# Side-chain recognition of a bacterial ubiquitin by an antibody Fv

The target was a protein from Halobacillus salinus annotated as ubiquitin, possibly a single domain of it.

Target sequence: MYIQVTVDLKHYNQDEIDLRLSDHTTISRLIDLAFQVQEVANKPRDGGWVKIANKRIVCNGSDTLESGGVTSGDRIEIL

Starting Fv: VH: EVQLQQSGTVLARPGTSVKMSCKASGYVSSSSNVHWVKQRPGQGLEWIGSILPSYGVANYKQKFKGKAKLTAVTSASTAYMEVNSLTNEDSAVYYCTRSDGGIIFAYWGQGTLVTVSA VL: DIQMTQTTSSLSASLGDRVTIGCRASQDIGNYLNWYQQKPDGAVRLLIYYASKLQSGVPSRFSGSGSGTHFSLTISNLEQEDIGTYFCHQDYSSPRTFGSGTKLEIK

This is the structural model for those sequences.
């Protein structure tokens, strides 16, 4: 199922972006896509972590959007 | 070597729209964004926005939201920018650029001159 | 927004000279600073990225230095083809911004 999320890149000094992704997409892939779109050069070395800000949940890069409980309208902060 | 070919000079009336193109030749990565940059006569460079053609997502500087529309056709290696509701303030040269290997404006097109006059 | 300041708007120099163009950022941008050349006909190319790295195909007489808030572009052995306007650009944070440019003329 495709969902729409807002990705917050404030820790990487870039504007937020809206992405529409399959909920089978991994958190790692979401991070990669957001970094590609916003031209982020300084990437974390140890894979990625996100905070689902409106749900106060932290997810590891190996989770899918679905397994992390992400739904349309969620705000995802890349840590 | 990547080369970017932009569409030709446009003479337009106020209130109309213009759509310009930027075609890449040579190899560009699927992660290469197309950026658009404005330069009014005798002035500096101003970023308008970007599009990631492989995904189709565009970003805009706030003042250009609703003013510029970015699209891309990946099969034709061509990006487009449409500027609407033209005024004298839109008279400028518009450059397209593409990113490569962490370099945001690695390749530049030759520019498209847009002149808006009554 | 991060402001990029090039205090020298124009510069006259002779062939063979060593020319230095400055650029200041309104906050620390690390090494995320690029330099572009705009020729009189409007053509633009990348010269230097990441403050000091030379782009492929750019003559080695161009060099970049600096970090943080103060940056310089140096052109050694100035040639006629170096006439144009030089822009710095920060690639640190959105919106990415350009300096106002320094026009280089040969006297």
């Amino acid at each position: 199922m495709y969902i729409q999320v807002t990705v917050d890149l404030k820790h990487y000094n870039q504007d937020e972006i809206d992405l529409r992704l399959s909920d089978h997409t991994t958190i790692s892939r979401l991070i990669d896509l957001a970094f590609q779109v916003q031209e982020v050069a300084n990437k974390p070395r140890d894979g990625g972590w996100v905070k689902i800000a409106n749900k106060r949940i932290v997810c590891n890069g190996s989770d899918t959007l679905e397994s992390g409980g992400v739904t349309s309208g969620d705000r995802i902060e890349i840590l | 070597e990547v080369q970017l070919q932009q569409s030709g000079t446009v003479l337009a009336r106020p209130g109309t729209s213009v759509k310009m193109s930027c075609k890449a030749s040579g190899y560009v990565s699927s992660s290469s964004n197309v950026h658009w940059v404005k330069q009014r006569p005798g002035q500096g460079l101003e970023w308008i926005g970007s599009i990631l053609p492989s995904y189709g997502v565009a970003n805009y500087k706030q003042k250009f939201k609703g003013k510029a529309k970015l699209t891309a056709v990946t099969s034709a290696s061509t990006a487009y920018m449409e500027v609407n509701s033209l005024t004298n303030e839109d008279s400028a040269v518009y450059y397209c650029t593409r990113s490569d290997g962490g370099i945001i404006f690695a390749y530049w097109g030759q520019g498209t001159l847009v002149t808006v006059s009554a | 927004d991060i402001q990029m300041t090039q205090t020298t708007s124009s510069l006259s120099a002779s062939l063979g000279d060593r020319v230095t163009i400055g650029c200041r950022a309104s906050q620390d941008i690390g090494n995320y600073l690029n330099w572009y050349q705009q020729k009189p006909d409007g053509a633009v190319r990348l010269l230097i990225y990441y403050a000091s790295k030379l782009q492929s195909g750019v003559p080695s007489r161009f060099s970049g230095s600096g970090s943080g808030t103060h940056f310089s572009l140096t052109i050694s052995n100035l040639e006629q083809e170096d006439i144009g306007t030089y822009f710095c650009h920060q690639d640190y944070s959105s919106p990415r911004t350009f300096g106002s440019g320094t026009k280089l003329e040969i006297k």

The site combined helical residues (R29, L33, Q36, V37, Q38), strand residues (I17, L19) and loop residues (N13 to E16, E39, A41). Antibody residues are marked VH or VL and numbered sequentially along each chain; unmarked residues belong to the target. All structures and binding effects were computed, and none was measured. Each candidate was made from the best design so far, called the template, and compared with it.

1. According to the prediction, VH I103G + VL D91G + VL S94T made the Fv better at holding the target. In CDR-H3, the backbone of VH G103 formed a hydrogen bond to E39, where isoleucine had made no lasting contact. In CDR-L3, VL T94 kept serine's hydrogen bonds to Q14 and D15 but lost the one to N13, while VL G91 made no steady contact. No single replacement could be credited, and all three entered the template.

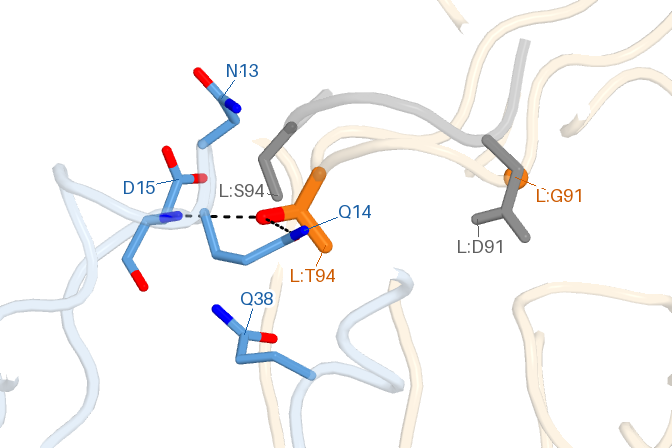
VL S94T and VL D91G are shown near N13, Q14, D15 and Q38, with old side chains gray, new ones orange and target residues blue. Only one of the repeated predictions is pictured each time, with dashes for its possible hydrogen bonds; the text follows the consensus of the predictions, so the two can differ.

2. Relative to the template, VH N33D seemed to strongly disfavor complex formation. The CDR-H1 asparagine had hydrogen-bonded to E39 and the Q36 backbone, whereas the variant could not be placed reliably on the target. Aspartate lacks the amide's donor group and probably repelled E39. Asparagine was retained.

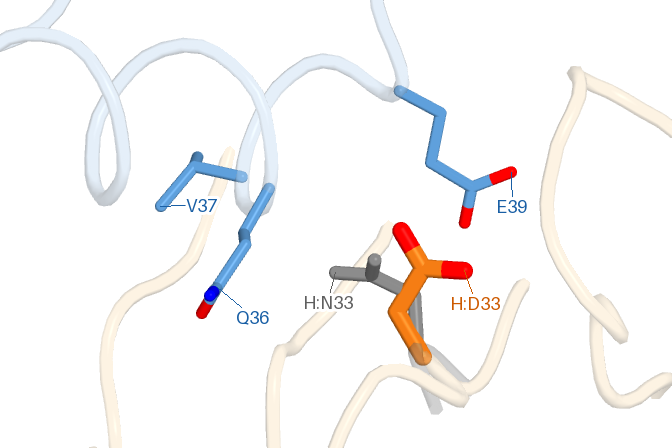
VH N33D is laid onto the template's pose beside Q36, V37 and E39.

3. VH N33G + VL Y92W was predicted to give a poorer binder. Glycine surrendered the asparagine's hydrogen bonds and only grazed E39. In CDR-L3, tryptophan lay against N13 and N42 but lost tyrosine's hydrogen bond to N13. Either loss might have been responsible, and neither replacement was kept.

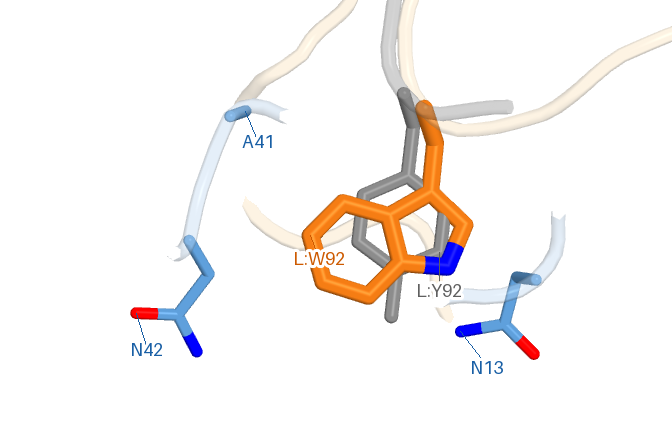
VL Y92W is shown with N13, A41 and N42.

4. In the model, VH N59Y improved the hold on the target. The CDR-H2 asparagine had hydrogen-bonded to Q38. Tyrosine instead rested against Q38 and D15 and hydrogen-bonded to the latter, apparently supplying both a broad surface and a donor long enough to reach the acidic loop. This candidate became the template.

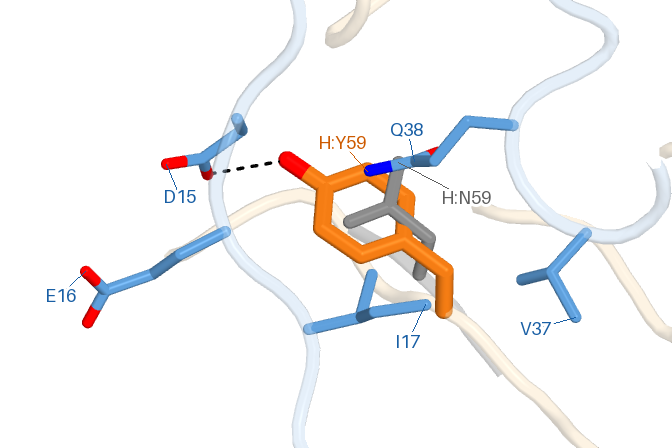
VH N59Y is shown with D15, E16, I17, V37 and Q38.

5. VH Y59W + VL Y92L appeared to disfavor the modelled complex. Tryptophan still touched D15 but lost the hydrogen bond to it and the packing on Q38, while leucine gave up N13. VL Y32 gained a hydrogen bond to N42, but VL T94 lost one to Q38. Both tyrosines stayed.

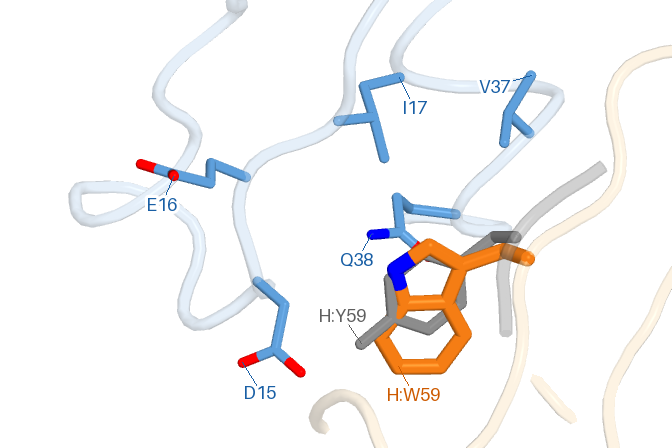
VH Y59W is shown with D15, E16, I17, V37 and Q38.

6. VH Y59F probably gave a weaker binder, by computation. The ring lay against D15, I17 and Q38 but could no longer hydrogen-bond to D15. Since only the hydroxyl had been removed, that bond was the likely source of tyrosine's advantage. The template was unchanged.

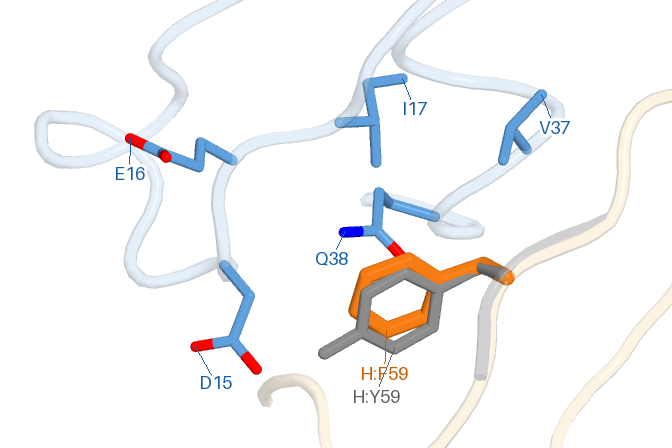
VH Y59F is shown with D15, E16, I17, V37 and Q38.

7. The prediction found that VL Y92E loosened the hold on the target. Glutamate reproduced tyrosine's contacts with N13 and Q14, so these did not explain the result. A negative charge near an acidic loop, or the loss of the ring, may have been the cost. Tyrosine was kept.

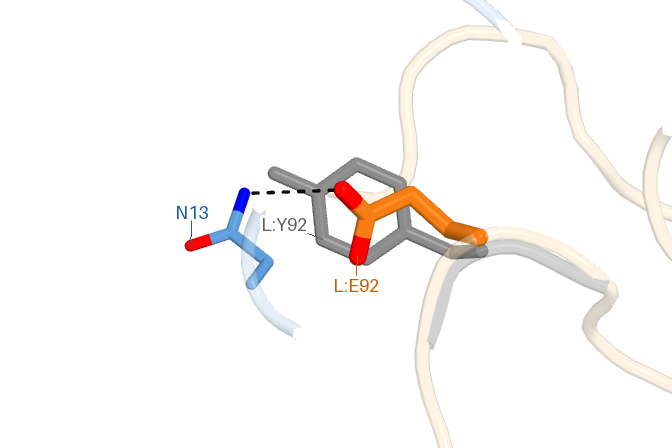
VL Y92E is shown beside N13.

8. Against the template, VH S30T + VH Y55E + VH V57I was expected to favor complex formation. In CDR-H2, glutamate turned a hydrogen bond with R29 into a salt bridge and still leaned on L33. Isoleucine covered L19 and V37, as valine had. VH T30 had no steady contact, and VH S31 left Q36. Charge pairing was a plausible cause, though it was not isolated. All three were carried forward.

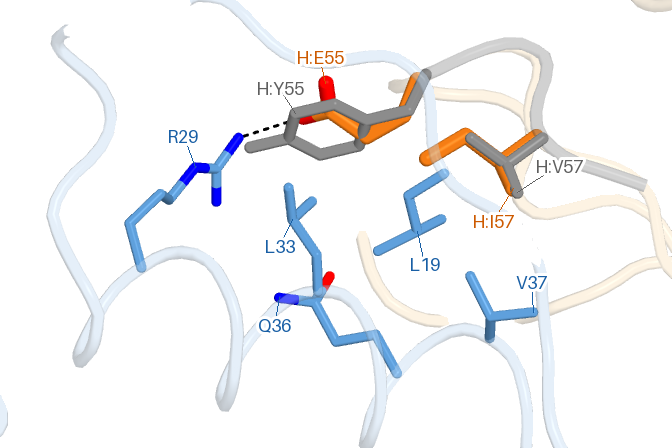
VH Y55E and VH V57I are shown with L19, R29, L33, Q36 and V37.

9. VH S50V + VL Y92T + VL T94L was computed to be a much poorer binder. Leucine traded threonine's hydrogen bonds to Q14, D15 and Q38 for packing on I17, V37 and Q38. VL T92 bonded only to the N13 backbone, and VH V50, like serine, scarcely met V37. VH I57 moved from L19 and V37 to L33. A new salt bridge from VL R96 to E39 apparently did not compensate, and the candidate was dropped.

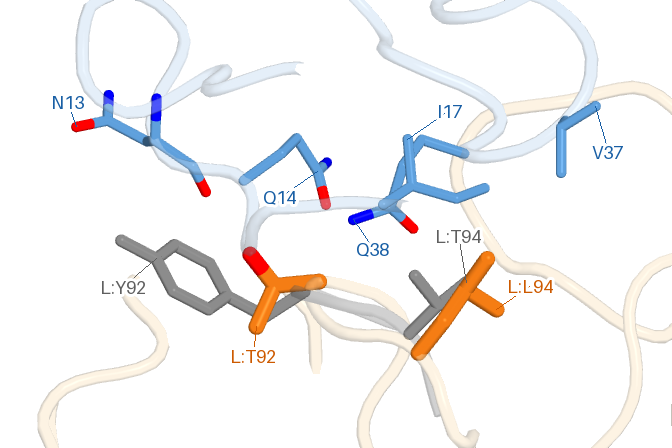
VL T94L and VL Y92T are shown near N13, Q14, I17, V37 and Q38, with the old binder laid onto the new pose.

10. According to the prediction, VL G30S left the Fv about as good at holding the target. Neither residue at this CDR-L1 position made a lasting contact, which was consistent with a neutral change. Glycine remained.

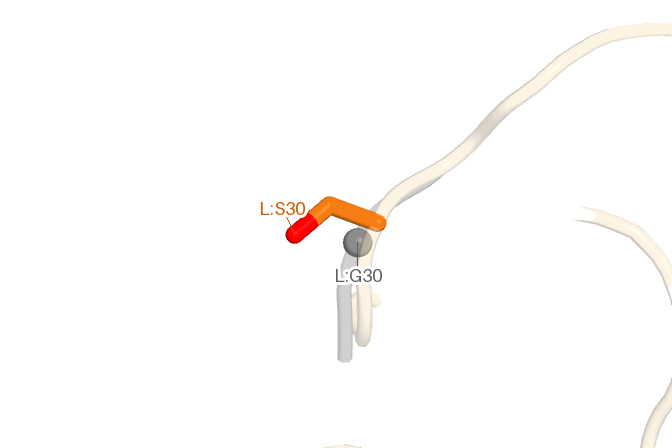
VL G30S is shown with no target residue close enough to be drawn.

11. VH I57V + VH Y59D + VH G101D seemed, in the model, to strongly disfavor the complex. No dependable pose emerged. VH Y59 had bonded to D15 and VH G101 had lain near E39, so both aspartates may have met repulsion. Valine had occupied its position in earlier templates and was a less likely cause. None was adopted.

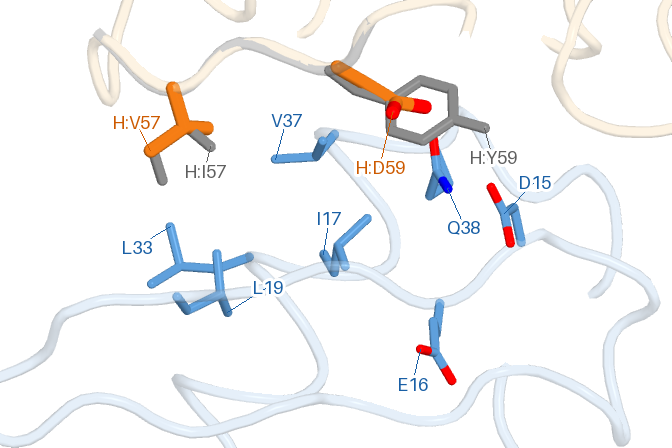
VH Y59D and VH I57V are laid onto the template's pose near D15, I17, L19, V37 and Q38.

12. VH N33H + VL T94H was predicted to bind far less well. VH H33 kept the hydrogen bond to the Q36 backbone but lost those to V37 and E39. VL H94 lost the bonds to D15 and Q38, and VH L52 slipped off V37. The rings may have been too bulky for these polar niches. The template stood.

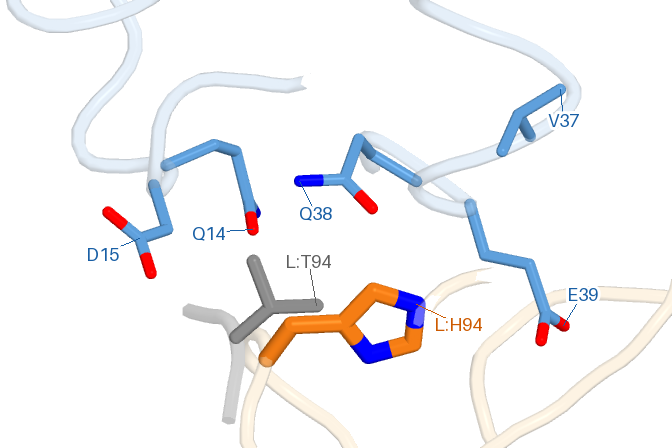
VL T94H is shown with Q14, D15, V37, Q38 and E39.

13. By computation, VH S99T + VH G102V + VL T94D greatly weakened the hold on the target. In CDR-H3, threonine preserved serine's hydrogen bond to E39 and valine reached A41, but VH G103 lost its bond to E39. VL D94 retained only a backbone bond to Q14, perhaps because a carboxylate could not act as a donor and lay near D15. The set was discarded.

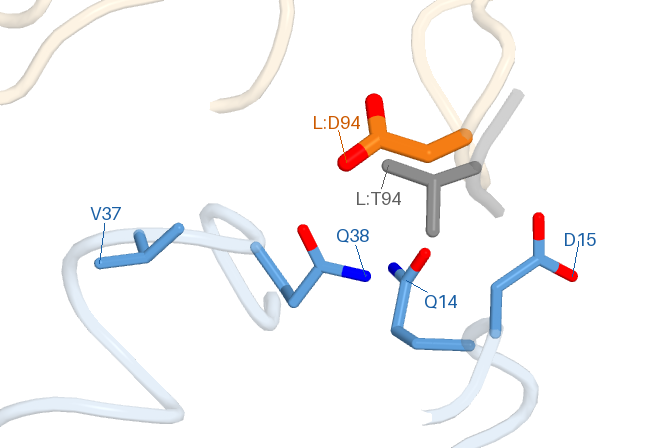
VL T94D is shown with Q14, D15, V37 and Q38.

14. VH Y59I + VH G101T + VL Y32K was expected to disfavor complex formation. Isoleucine lay on I17 and V37, abandoning D15 and Q38, and VL T94 also lost its bond to D15. VH T101 made no steady contact, while lysine merely brushed A41, where tyrosine had packed. Release of D15 was a plausible cause. The template was retained.

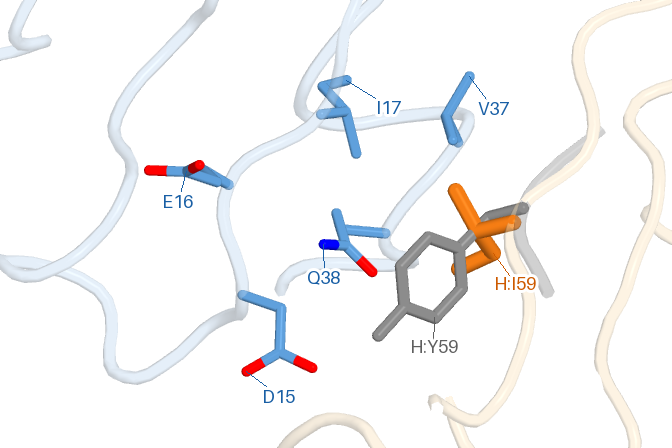
VH Y59I is shown with D15, E16, I17, V37 and Q38.

15. VH I57V + VL S93H + VL T94H gave a much weaker predicted binder. Valine still covered L19 and V37, and VL H93 added contact with N13 and Q14. VL H94 bonded to Q38 but lost D15 and threonine's side-chain bond to Q14. Hydrogen bonds from VH N33 to V37 and from VH G103 to E39 also disappeared, suggesting a wider disturbance. Nothing was carried forward.

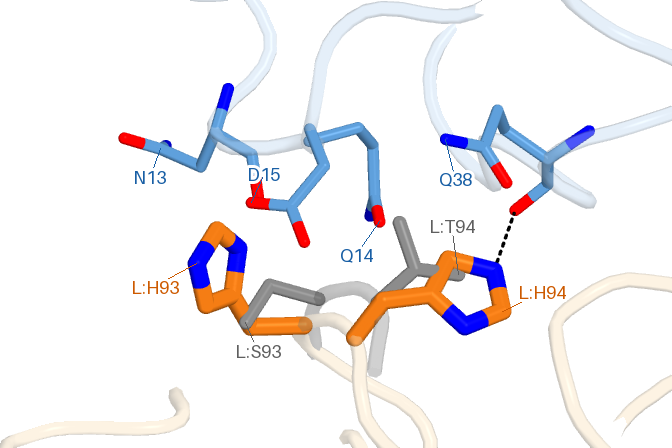
VL T94H and VL S93H are shown with N13, Q14, D15 and Q38.

16. According to the prediction, VH G102L + VL Y32L made the Fv better at holding the target. VH L102 lay lightly against E39 and A41, and VL L32 touched A41 less than tyrosine had. VH N33 and VH G103 both lost hydrogen bonds to E39, so the contacts did not account for the gain. Both replacements entered the template.

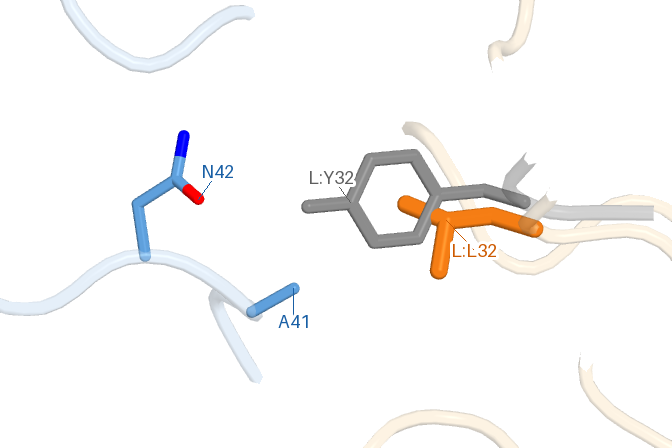
VL Y32L is shown with A41 and N42.

Candidate 16 was the best design overall, with a confidently modelled interface and far better predicted binding than the starting Fv. It carried VH S30T + Y55E + V57I + N59Y + G102L + I103G and VL Y32L + D91G + S94T.

Final Fv: VH: EVQLQQSGTVLARPGTSVKMSCKASGYVSTSSNVHWVKQRPGQGLEWIGSILPSEGIAYYKQKFKGKAKLTAVTSASTAYMEVNSLTNEDSAVYYCTRSDGLGIFAYWGQGTLVTVSA VL: DIQMTQTTSSLSASLGDRVTIGCRASQDIGNLLNWYQQKPDGAVRLLIYYASKLQSGVPSRFSGSGSGTHFSLTISNLEQEDIGTYFCHQGYSTPRTFGSGTKLEIK

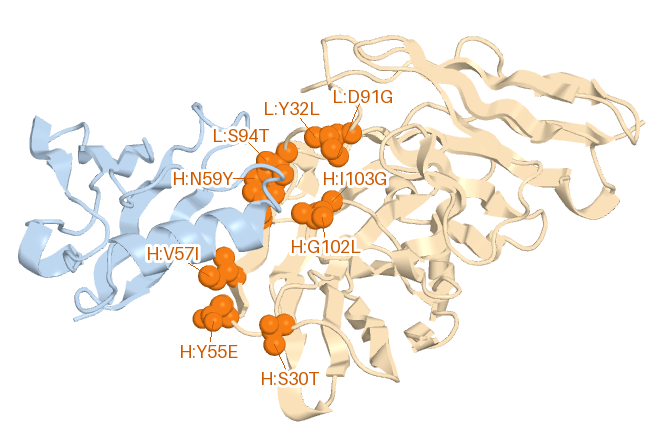
The final complex is shown with the target pale blue, the binder pale orange and side chains differing from the start as orange spheres.

The predictions favored neutral hydrogen-bond donors along the target's polar loops. Tyrosine suited VH 59, with its hydroxyl on D15 and its ring against I17 and Q38, and also VL 92, beside N13. A small hydroxyl side chain at VL 94, threonine in the best design, linked Q14, D15 and Q38. Asparagine at VH 33 held the helix backbone at Q36 and V37, while VH H35, VH S99 and VL R96, never tested by single replacements, engaged E39. Aliphatic side chains at VH 52 and 57 covered V37 and, from the latter position, L19, and glutamate at VH 55 paired with R29.

Apart from that pairing, the predictions argued against new acids, particularly near D15 and E39. They also disfavored removing the hydroxyl at VH 59. Every candidate with leucine, histidine or aspartate at VL 94 fared much worse, although each carried other replacements as well.